# A nanobody against a Bdellovibrionota FeS cluster biogenesis domain

Target, an FeS cluster biogenesis domain-containing protein from Bdellovibrionota: MSDSVIDRDRINTPQIQLEDEARNQLIMMWKFDPTLEDKVFRFSIDGKGCDGFDYACGFDVAHDEDFKVLVEGSENKFFAFDPFAARYMPFVQLDFKQDFQNNTEGFVVTNLAQTDFKGKFWRKDPTKELPLKGQQ

Starting nanobody (VHH): QVQLQESGGGLVQPGGSLRLSCAASGSTSGIRWEGWYRQDPGKGRELVALIDTAGRILYAGSVKGRFTISRDNAKNTVYLEMSSLKPEDTAVYYCNALAEVRRGELIRFWGQGTQVTVSS

Folding the sequences together gives this model.
């Protein structure tokens, strides 16, 4: 764990392009399953490689440091990003799609800024740095 | 992975009854809720009924009062008792399960479907 603290004041709240089917599924899940009543829907970064970050999403407890975005069509349900995720997932698309090969359906996250974070050298660009407190 | 096997479909006259069964196997401990959807050719799947592991139930308005969903937790099997069947109930009926496969990640698993035909 680094001693450095992420400077949330220098990170913009992410924007979500929420597709109709994903919105309908989220609202139904929150409505039917009371164990989700107090949960947020979290976007997170699961890892990275040469192809950029790997992303995950799912229901989770809220944290004080989260960036929150109201879910369109809900009164009081939120997407959440921790500060690291908020920095590197500034614009995401969320859909709910079939996987015919496995006969399943699930949420699909696309980071619409993904190309900005591919390869080994993107970190050398000062405009893509993680802002830390005490740095300018 | 969750595997779902439907049974009990068939041909029945209007006003008749059928019982559908859906047996779940595989990694079933993560299942939060199960249910039945149905599909007309060329259309999307329409919710029929849902049940969770605590026995909370939701019905589509079109089937409320005529269909009954139930669950046998010991057998990991969900049933749909269909009565007062109408030609409009003709469809492929799909069992589904919504399961937590990783912390917070929910995936919907589908069965292969069973045909219900309500006709003279």
């Amino acid at each position: 764990m680094s001693d450095s603290v992420i400077d949330r004041d220098r990170i913009n709240t992410p924007q979500i392009q929420l597709e109709d089917e994903a919105r309908n599924q989220l609202i139904m899940m929150w409505k039917f399953d009371p164990t989700l009543e107090d949960k947020v829907f979290r976007f997170s970064i699961d890892g990275k490689g040469c192809d950029g970050f790997d992303y995950a999403c799912g229901f989770d407890v809220a944290h004080d440091e989260d960036f929150k975005v109201l879910v369109e069509g809900s009164e009081n349900k939120f997407f959440a990003f921790d500060p690291f995720a908020a920095r590197y997932m500034p614009f995401v698309q969320l859909d709910f799609k079939q996987d015919f090969q496995n006969n399943t359906e699930g949420f699909v996250v696309t980071n619409l800024a993904q190309t900005d974070f591919k390869g080994k050298f993107w970190r050398k660009d000062p405009t893509k740095e993680l802002p830390l407190k005490g740095q300018q | 992975q969750v595997q779902l096997q439907e049974s009990g479909g068939g041909l029945v006259q209007p006003g008749g009854s059928l019982r559908l069964s859906c047996a779940a196997s595989g990694s079933t401990s993560g299942i939060r809720w199960e249910g039945w959807y149905r599909q007309d050719p060329g259309k999307g799947r329409e919710l029929v009924a849902l049940i969770d592991t605590a026995g909370r139930i939701l019905y589509a308005g079109s089937v409320k009062g005529r269909f009954t969903i139930s669950r046998d937790n010991a057998k990991n099997t969900v049933y749909l008792e269909m009565s007062s069947l109408k030609p409009e109930d003709t469809a492929v009926y799909y069992c589904n399960a919504l399961a937590e496969v990783r912390r917070g990640e929910l995936i919907r698993f589908w069965g292969q479907g069973t045909q219900v035909t309500v006709s003279s």

The site on the target had a largely helical part, running from Gln25 to Leu36, and a strand part comprising Ala56 to Phe59, Phe96, and Asn103 to Gly106. The nanobody's CDR1 and CDR2 faced the helical part, while CDR3 and the framework just after it extended along the strands. Residues are numbered sequentially along each chain, not by an antibody scheme.

All structures were predicted, and every binding outcome was computed from them rather than measured. Each mutant was made from the best design so far, called the working design, and compared with it.

## The helical patch

R56L, in CDR2, made predicted binding much weaker. The nanobody's Arg56 had packed against target Pro34, but the mutant could not be placed on the target with confidence, so its contacts offered no explanation. Leucine is shorter than arginine and has no polar tip, and either difference may have mattered.

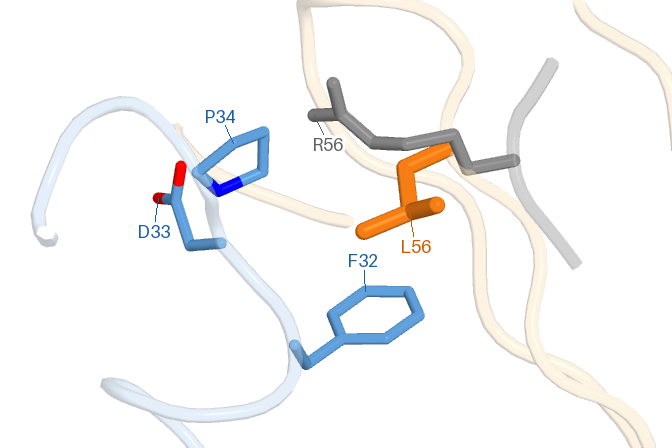
R56L beside target Phe32, Asp33 and Pro34, with the old side chain gray, the new one orange and target residues blue. In every panel, a dashed line is a polar contact in that particular model; some don't hold up in repeat predictions, and the text doesn't count them.

R32F in CDR1, together with L98S in CDR3, also greatly reduced predicted binding. The nanobody's Arg32 had formed a salt bridge with target Asp33 and a hydrogen bond to Thr35, while its Leu98 had rested on target Met29. Phenylalanine cannot make those polar bonds, and serine offers little greasy surface. No reliable pose emerged, and neither mutation could be singled out.

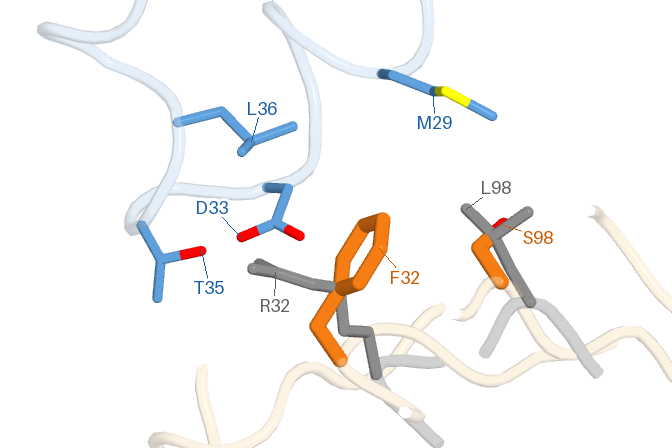
R32F and L98S with target Met29, Asp33, Thr35 and Leu36.

L98M alone improved predicted binding, and this mutant became the working design. Methionine lay against target Met29 as leucine had, while the nanobody's Arg108 lost its packing on target Glu105. The contacts showed no obvious gain, though a flexible, unbranched side chain may have fitted Met29 more comfortably.

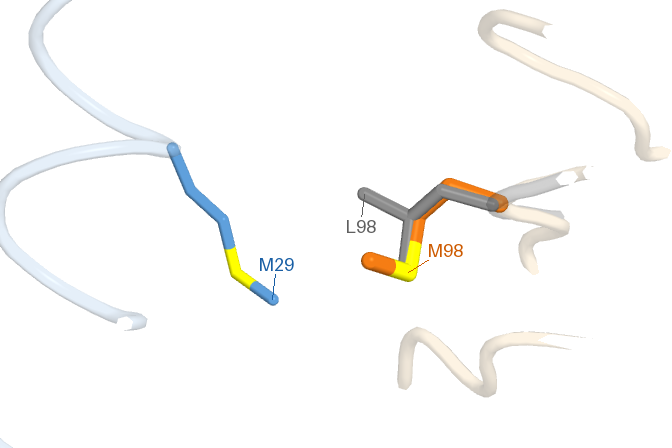
L98M next to target Met29.

## CDR3 along the strands

M98F with G104Y, both in CDR3, left predicted binding essentially unchanged, and the pair was not kept. Phe98 retained target Met29 and also reached Phe96. Tyr104 spread over target Arg42, Ser44 and Ala56 to Gly58, and both touched and hydrogen-bonded to Asp60. However, the backbone hydrogen bond from the nanobody's Gly104 to target Phe59 disappeared, as did the salt bridge from its Arg102 to target Asp46. Gains and losses may have cancelled.

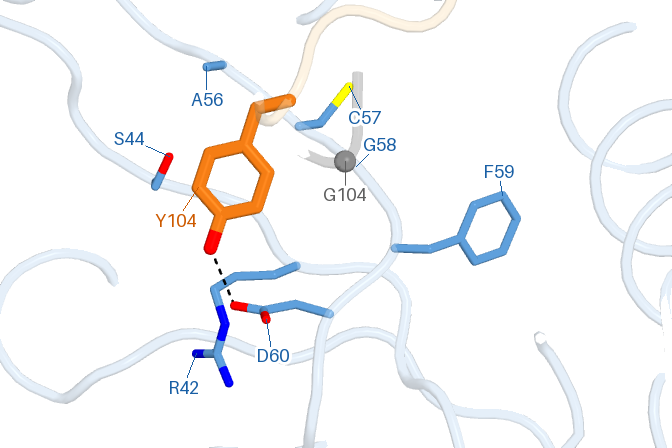
G104Y among target Arg42, Ser44 and Ala56 to Asp60, with the old binder laid onto the new pose.

E105R, in CDR3, made no appreciable difference to predicted binding and was set aside. Both glutamate and arginine only grazed target Cys57 and Gly58, which probably explains why even a charge reversal was tolerated.

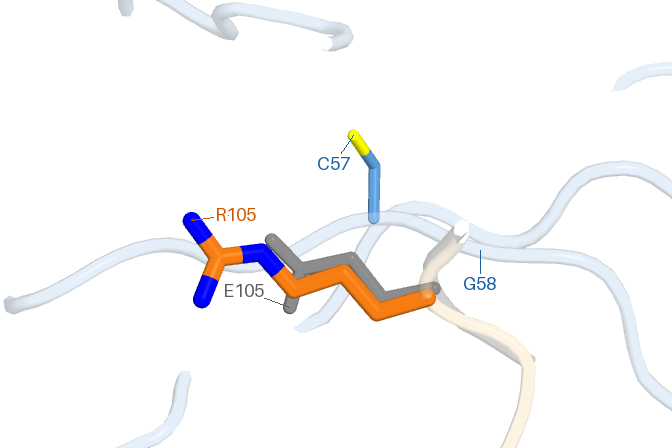
E105R near target Cys57 and Gly58.

L58I in CDR2 plus I107L in CDR3 gave a poorer predicted binder. Ile58 still met target Phe32, Leu107 still met target Thr104, and the nanobody's Arg108 regained its packing on target Glu105. The contacts did not account for the decline. Exchanging these isomers moves a side-chain branch, which may have spoiled the fit at either position.

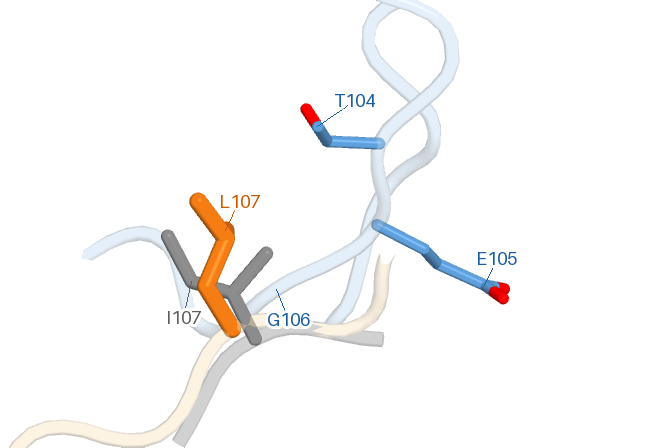
I107L with target Thr104, Glu105 and Gly106.

L106F, in CDR3, strengthened predicted binding and joined Met98 in the working design. Leucine had packed only on target Phe59, whereas phenylalanine also reached Met29 and Leu36. The ring thus linked hydrophobic residues from the strand and helical parts of the site, which apparently outweighed the loss of the salt bridge between the nanobody's Arg102 and target Asp46.

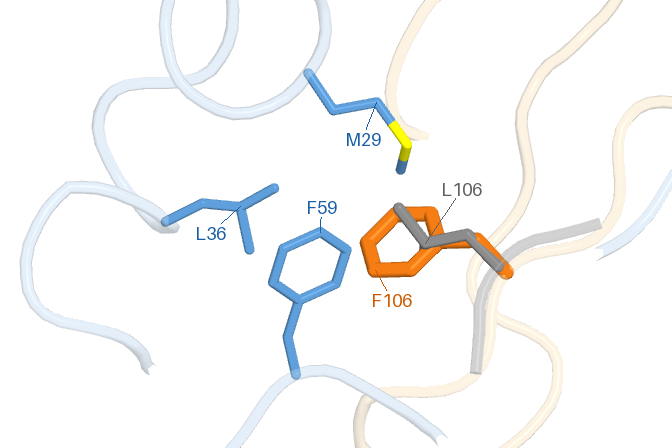
L106F among target Met29, Leu36 and Phe59.

## Around the target's Phe32

W33I, in CDR1, reduced predicted binding. The nanobody's Trp33 had covered target Met29, Phe32 and Asp33, but isoleucine retained only Phe32. Although the nanobody's Arg108 again picked up packing on target Glu105, a small aliphatic group was probably a poor substitute for the broad indole ring.

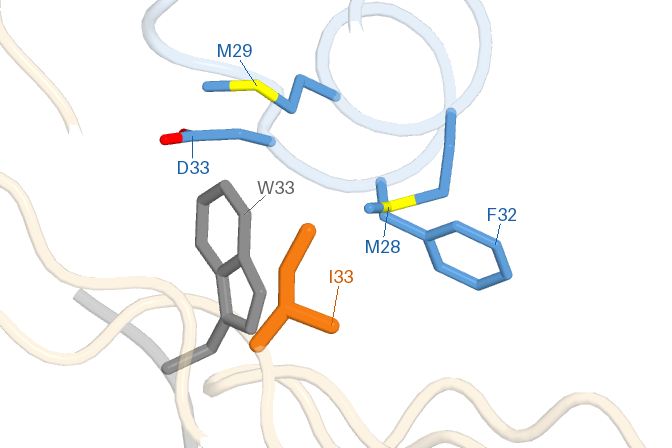
W33I with target Met28, Met29, Phe32 and Asp33.

With I57T, in CDR2, predicted binding stayed about the same, and the mutation was not adopted. Neither side chain did more than brush target Phe32, so the added polarity likely had little to disturb. A new contact between the nanobody's Trp33 and target Met28 brought no evident benefit.

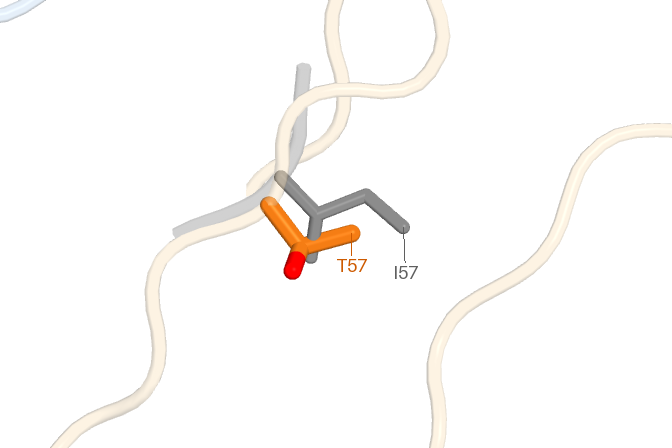
I57T, with no target residue close enough to be drawn.

D52N in CDR2, combined with E105Q in CDR3, produced a better predicted binder, and both mutations were carried forward. Asn52 kept aspartate's packing on target Phe32 and added a hydrogen bond to that residue's backbone. An amide can donate to a backbone carbonyl, which a charged carboxylate cannot. Gln105 stayed peripheral, skimming target Ala56 and Gly58 as well as Cys57, and the nanobody's Leu50 lost contact with target Met28. The new bond was a plausible cause, but neither mutation was tested alone.

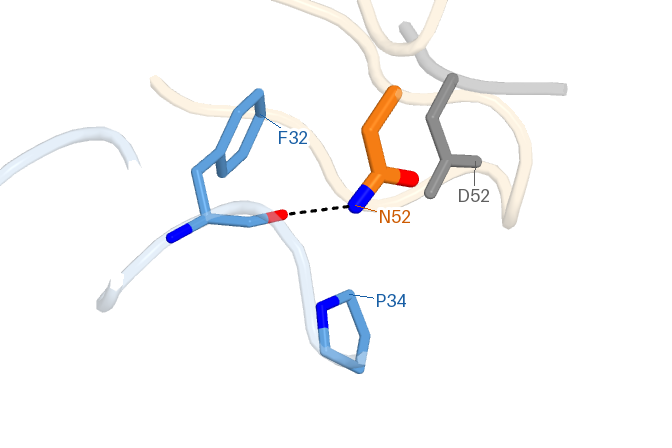
D52N beside target Phe32 and Pro34.

## The hydrophobic patch between helix and strand

F106V with I107T, both in CDR3, weakened predicted binding. Valine kept target Met29 and found target Phe107, but gave up the contacts that the ring had made with Leu36 and Phe59. Threonine sat on target Thr104 as isoleucine had. The smaller residue at nanobody position 106 may have left the patch underfilled, though the more polar threonine could have contributed.

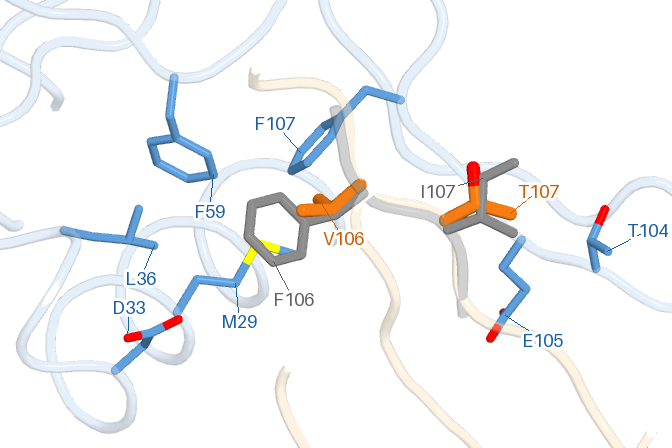
F106V and I107T with target Met29, Asp33, Leu36, Phe59, Thr104, Glu105 and Phe107.

F106W paired with F109L, also in CDR3, gave a far poorer predicted binder. Tryptophan held target Met29 and Phe59 but missed Leu36. Leu109 preserved phenylalanine's contact with target Thr104, while the neighboring framework residue Trp110 stopped packing on target Glu105. An oversized ring at 106, lost bulk at 109, or both could have been responsible.

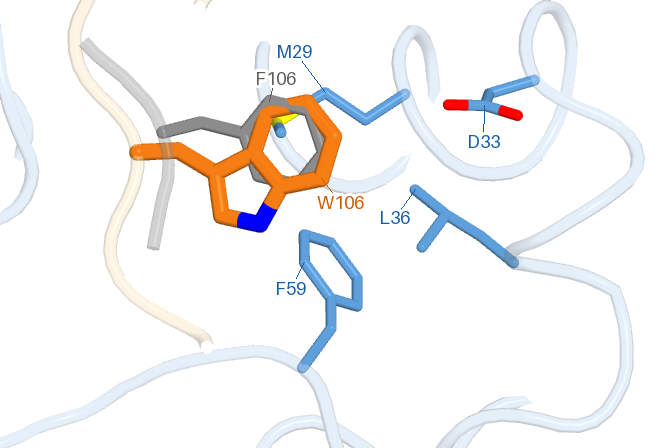
F106W with target Met29, Asp33, Leu36 and Phe59.

F106Y left predicted binding about level, so phenylalanine stayed. Tyrosine reproduced the packing on target Met29, Leu36 and Phe59, and its hydroxyl bonded to Asp33. The shared six-membered ring seemed to be what counted, and the new bond may only have repaid the cost of taking the hydroxyl out of water.

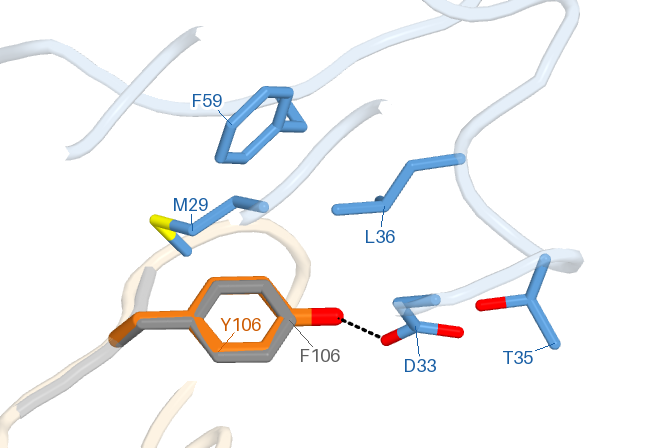
F106Y among target Met29, Asp33, Thr35, Leu36 and Phe59.

## The CDR2 rim

I51M had no clear effect on predicted binding and was not retained. Like isoleucine, methionine at this CDR2 position had only glancing contact with target Phe32, so its different shape probably mattered little to the interface.

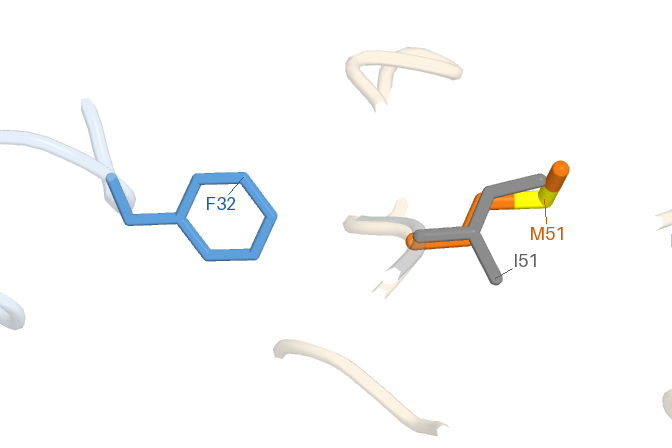
I51M near target Phe32.

## The strand edges

R108E, in CDR3, sharply reduced predicted binding. The nanobody's Arg108 had hydrogen-bonded to target Gln25, packed on Phe96 and Glu105, and formed both a salt bridge and a backbone hydrogen bond with Glu105. Glutamate kept the packing and backbone bond, but lost the Gln25 bond and put like charges side by side. The nanobody's Trp110 also lost its hydrogen bond to target Glu105, while its Met98 gained contact with Gln25. Turning attraction into repulsion was the likely main cost.

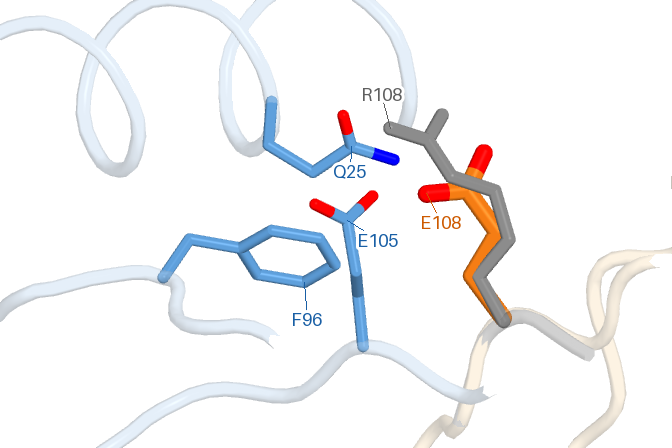
R108E with target Gln25, Phe96 and Glu105.

G104R, in CDR3, made predicted binding weaker. Arginine lay across target Gly58, Phe59 and Asp60 and formed a salt bridge with Asp60, but it came close to the positively charged target Arg42. As with tyrosine, glycine's backbone bond to target Phe59 was lost, and here the new contacts apparently failed to compensate.

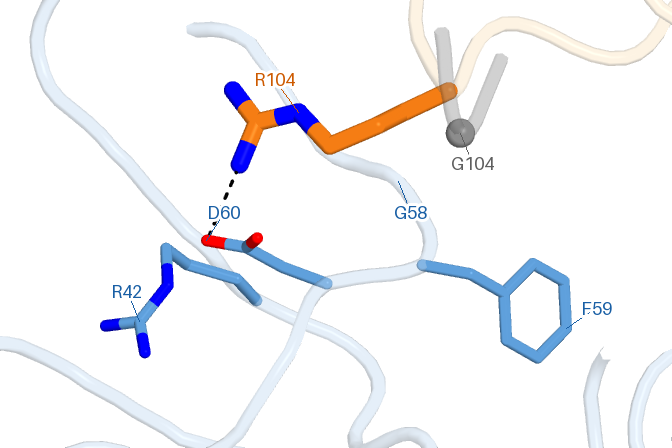
G104R with target Arg42, Gly58, Phe59 and Asp60.

F106I with R108Q, both in CDR3, left predicted binding far weaker. Isoleucine touched target Met29 and Phe59 but no longer Leu36. Glutamine preserved the Gln25 bond, the Phe96 contact and the backbone bond to target Glu105, yet lost the salt bridge and packing with Glu105. The nanobody's Asn52 also lost its bond to the target's Phe32 backbone. The result fitted a need for positive charge at position 108, but the missing ring at 106 could equally have mattered.

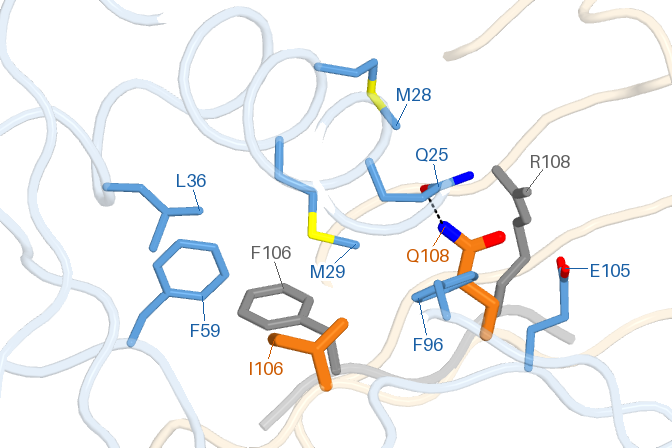
R108Q and F106I with target Gln25, Met28, Met29, Leu36, Phe59, Phe96 and Glu105.

G104V, in CDR3, gave a much poorer predicted binder. Valine packed on target Gly58, Phe59 and Asp60, and the backbone hydrogen bond moved from Phe59 to Gly58. In CDR2, the nanobody's Leu58 came away from target Phe32. A branched residue may have forced the loop out of a conformation open to glycine, without tyrosine's broad contacts to make up for it.

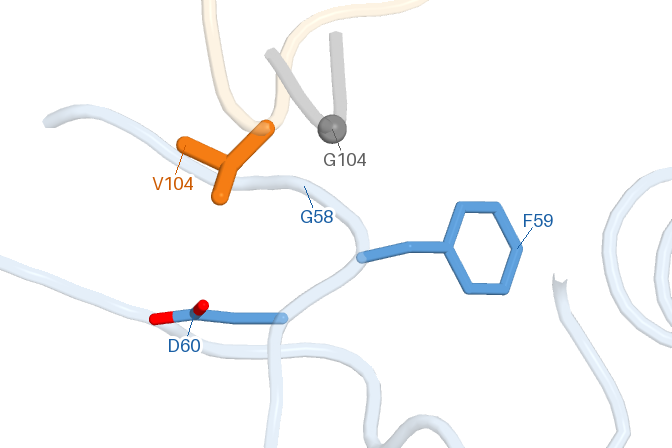
G104V against target Gly58, Phe59 and Asp60.

## The whole interface

The best design overall carried D52N, L98M, E105Q and L106F. Its interface was modelled with confidence, and its predicted binding was far stronger than that of the starting nanobody.

Final sequence: QVQLQESGGGLVQPGGSLRLSCAASGSTSGIRWEGWYRQDPGKGRELVALINTAGRILYAGSVKGRFTISRDNAKNTVYLEMSSLKPEDTAVYYCNAMAEVRRGQFIRFWGQGTQVTVSS

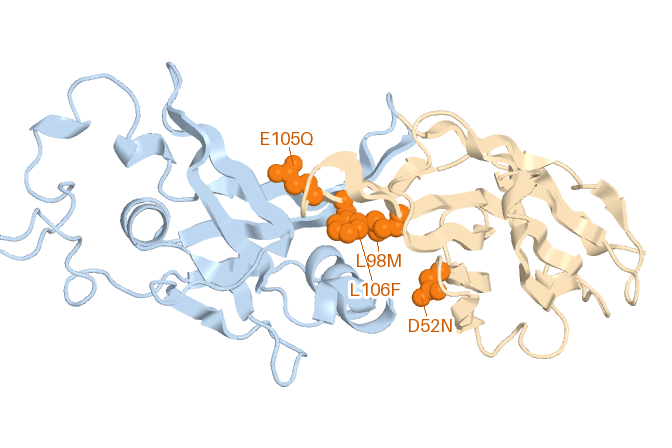
The final complex, with the target pale blue, the nanobody pale orange and the side chains that differ from the start as orange spheres.

On the helical side, the predictions favored hydrophobic cover for target Met29 and Phe32, supplied by the nanobody's broad Trp33 and flexible Met98, with Leu50 and Leu58 alongside. They favored arginine over leucine at nanobody position 56, which bonded to the target's Lys31 backbone in the final model. An amide at 52 was probably helpful too. Position 106 did best with phenylalanine or tyrosine spanning target Met29, Leu36 and Phe59.

Along the strands, the predictions favored the nanobody's Gly104 bonded to the target's Phe59 backbone and its Arg108 paired with target Glu105. The nanobody's Ile107 and Phe109 rested on target Thr104, and its framework residues Trp110 and Gly111 bonded to Asn103. Nanobody positions 51, 57 and 105 tolerated the single mutations tried. The predictions argued against a negative charge at 108, valine or arginine at 104, and a smaller side chain at 33. Less certainly, since they came only in pairs, aliphatic residues or tryptophan in place of Phe106 were also disfavored.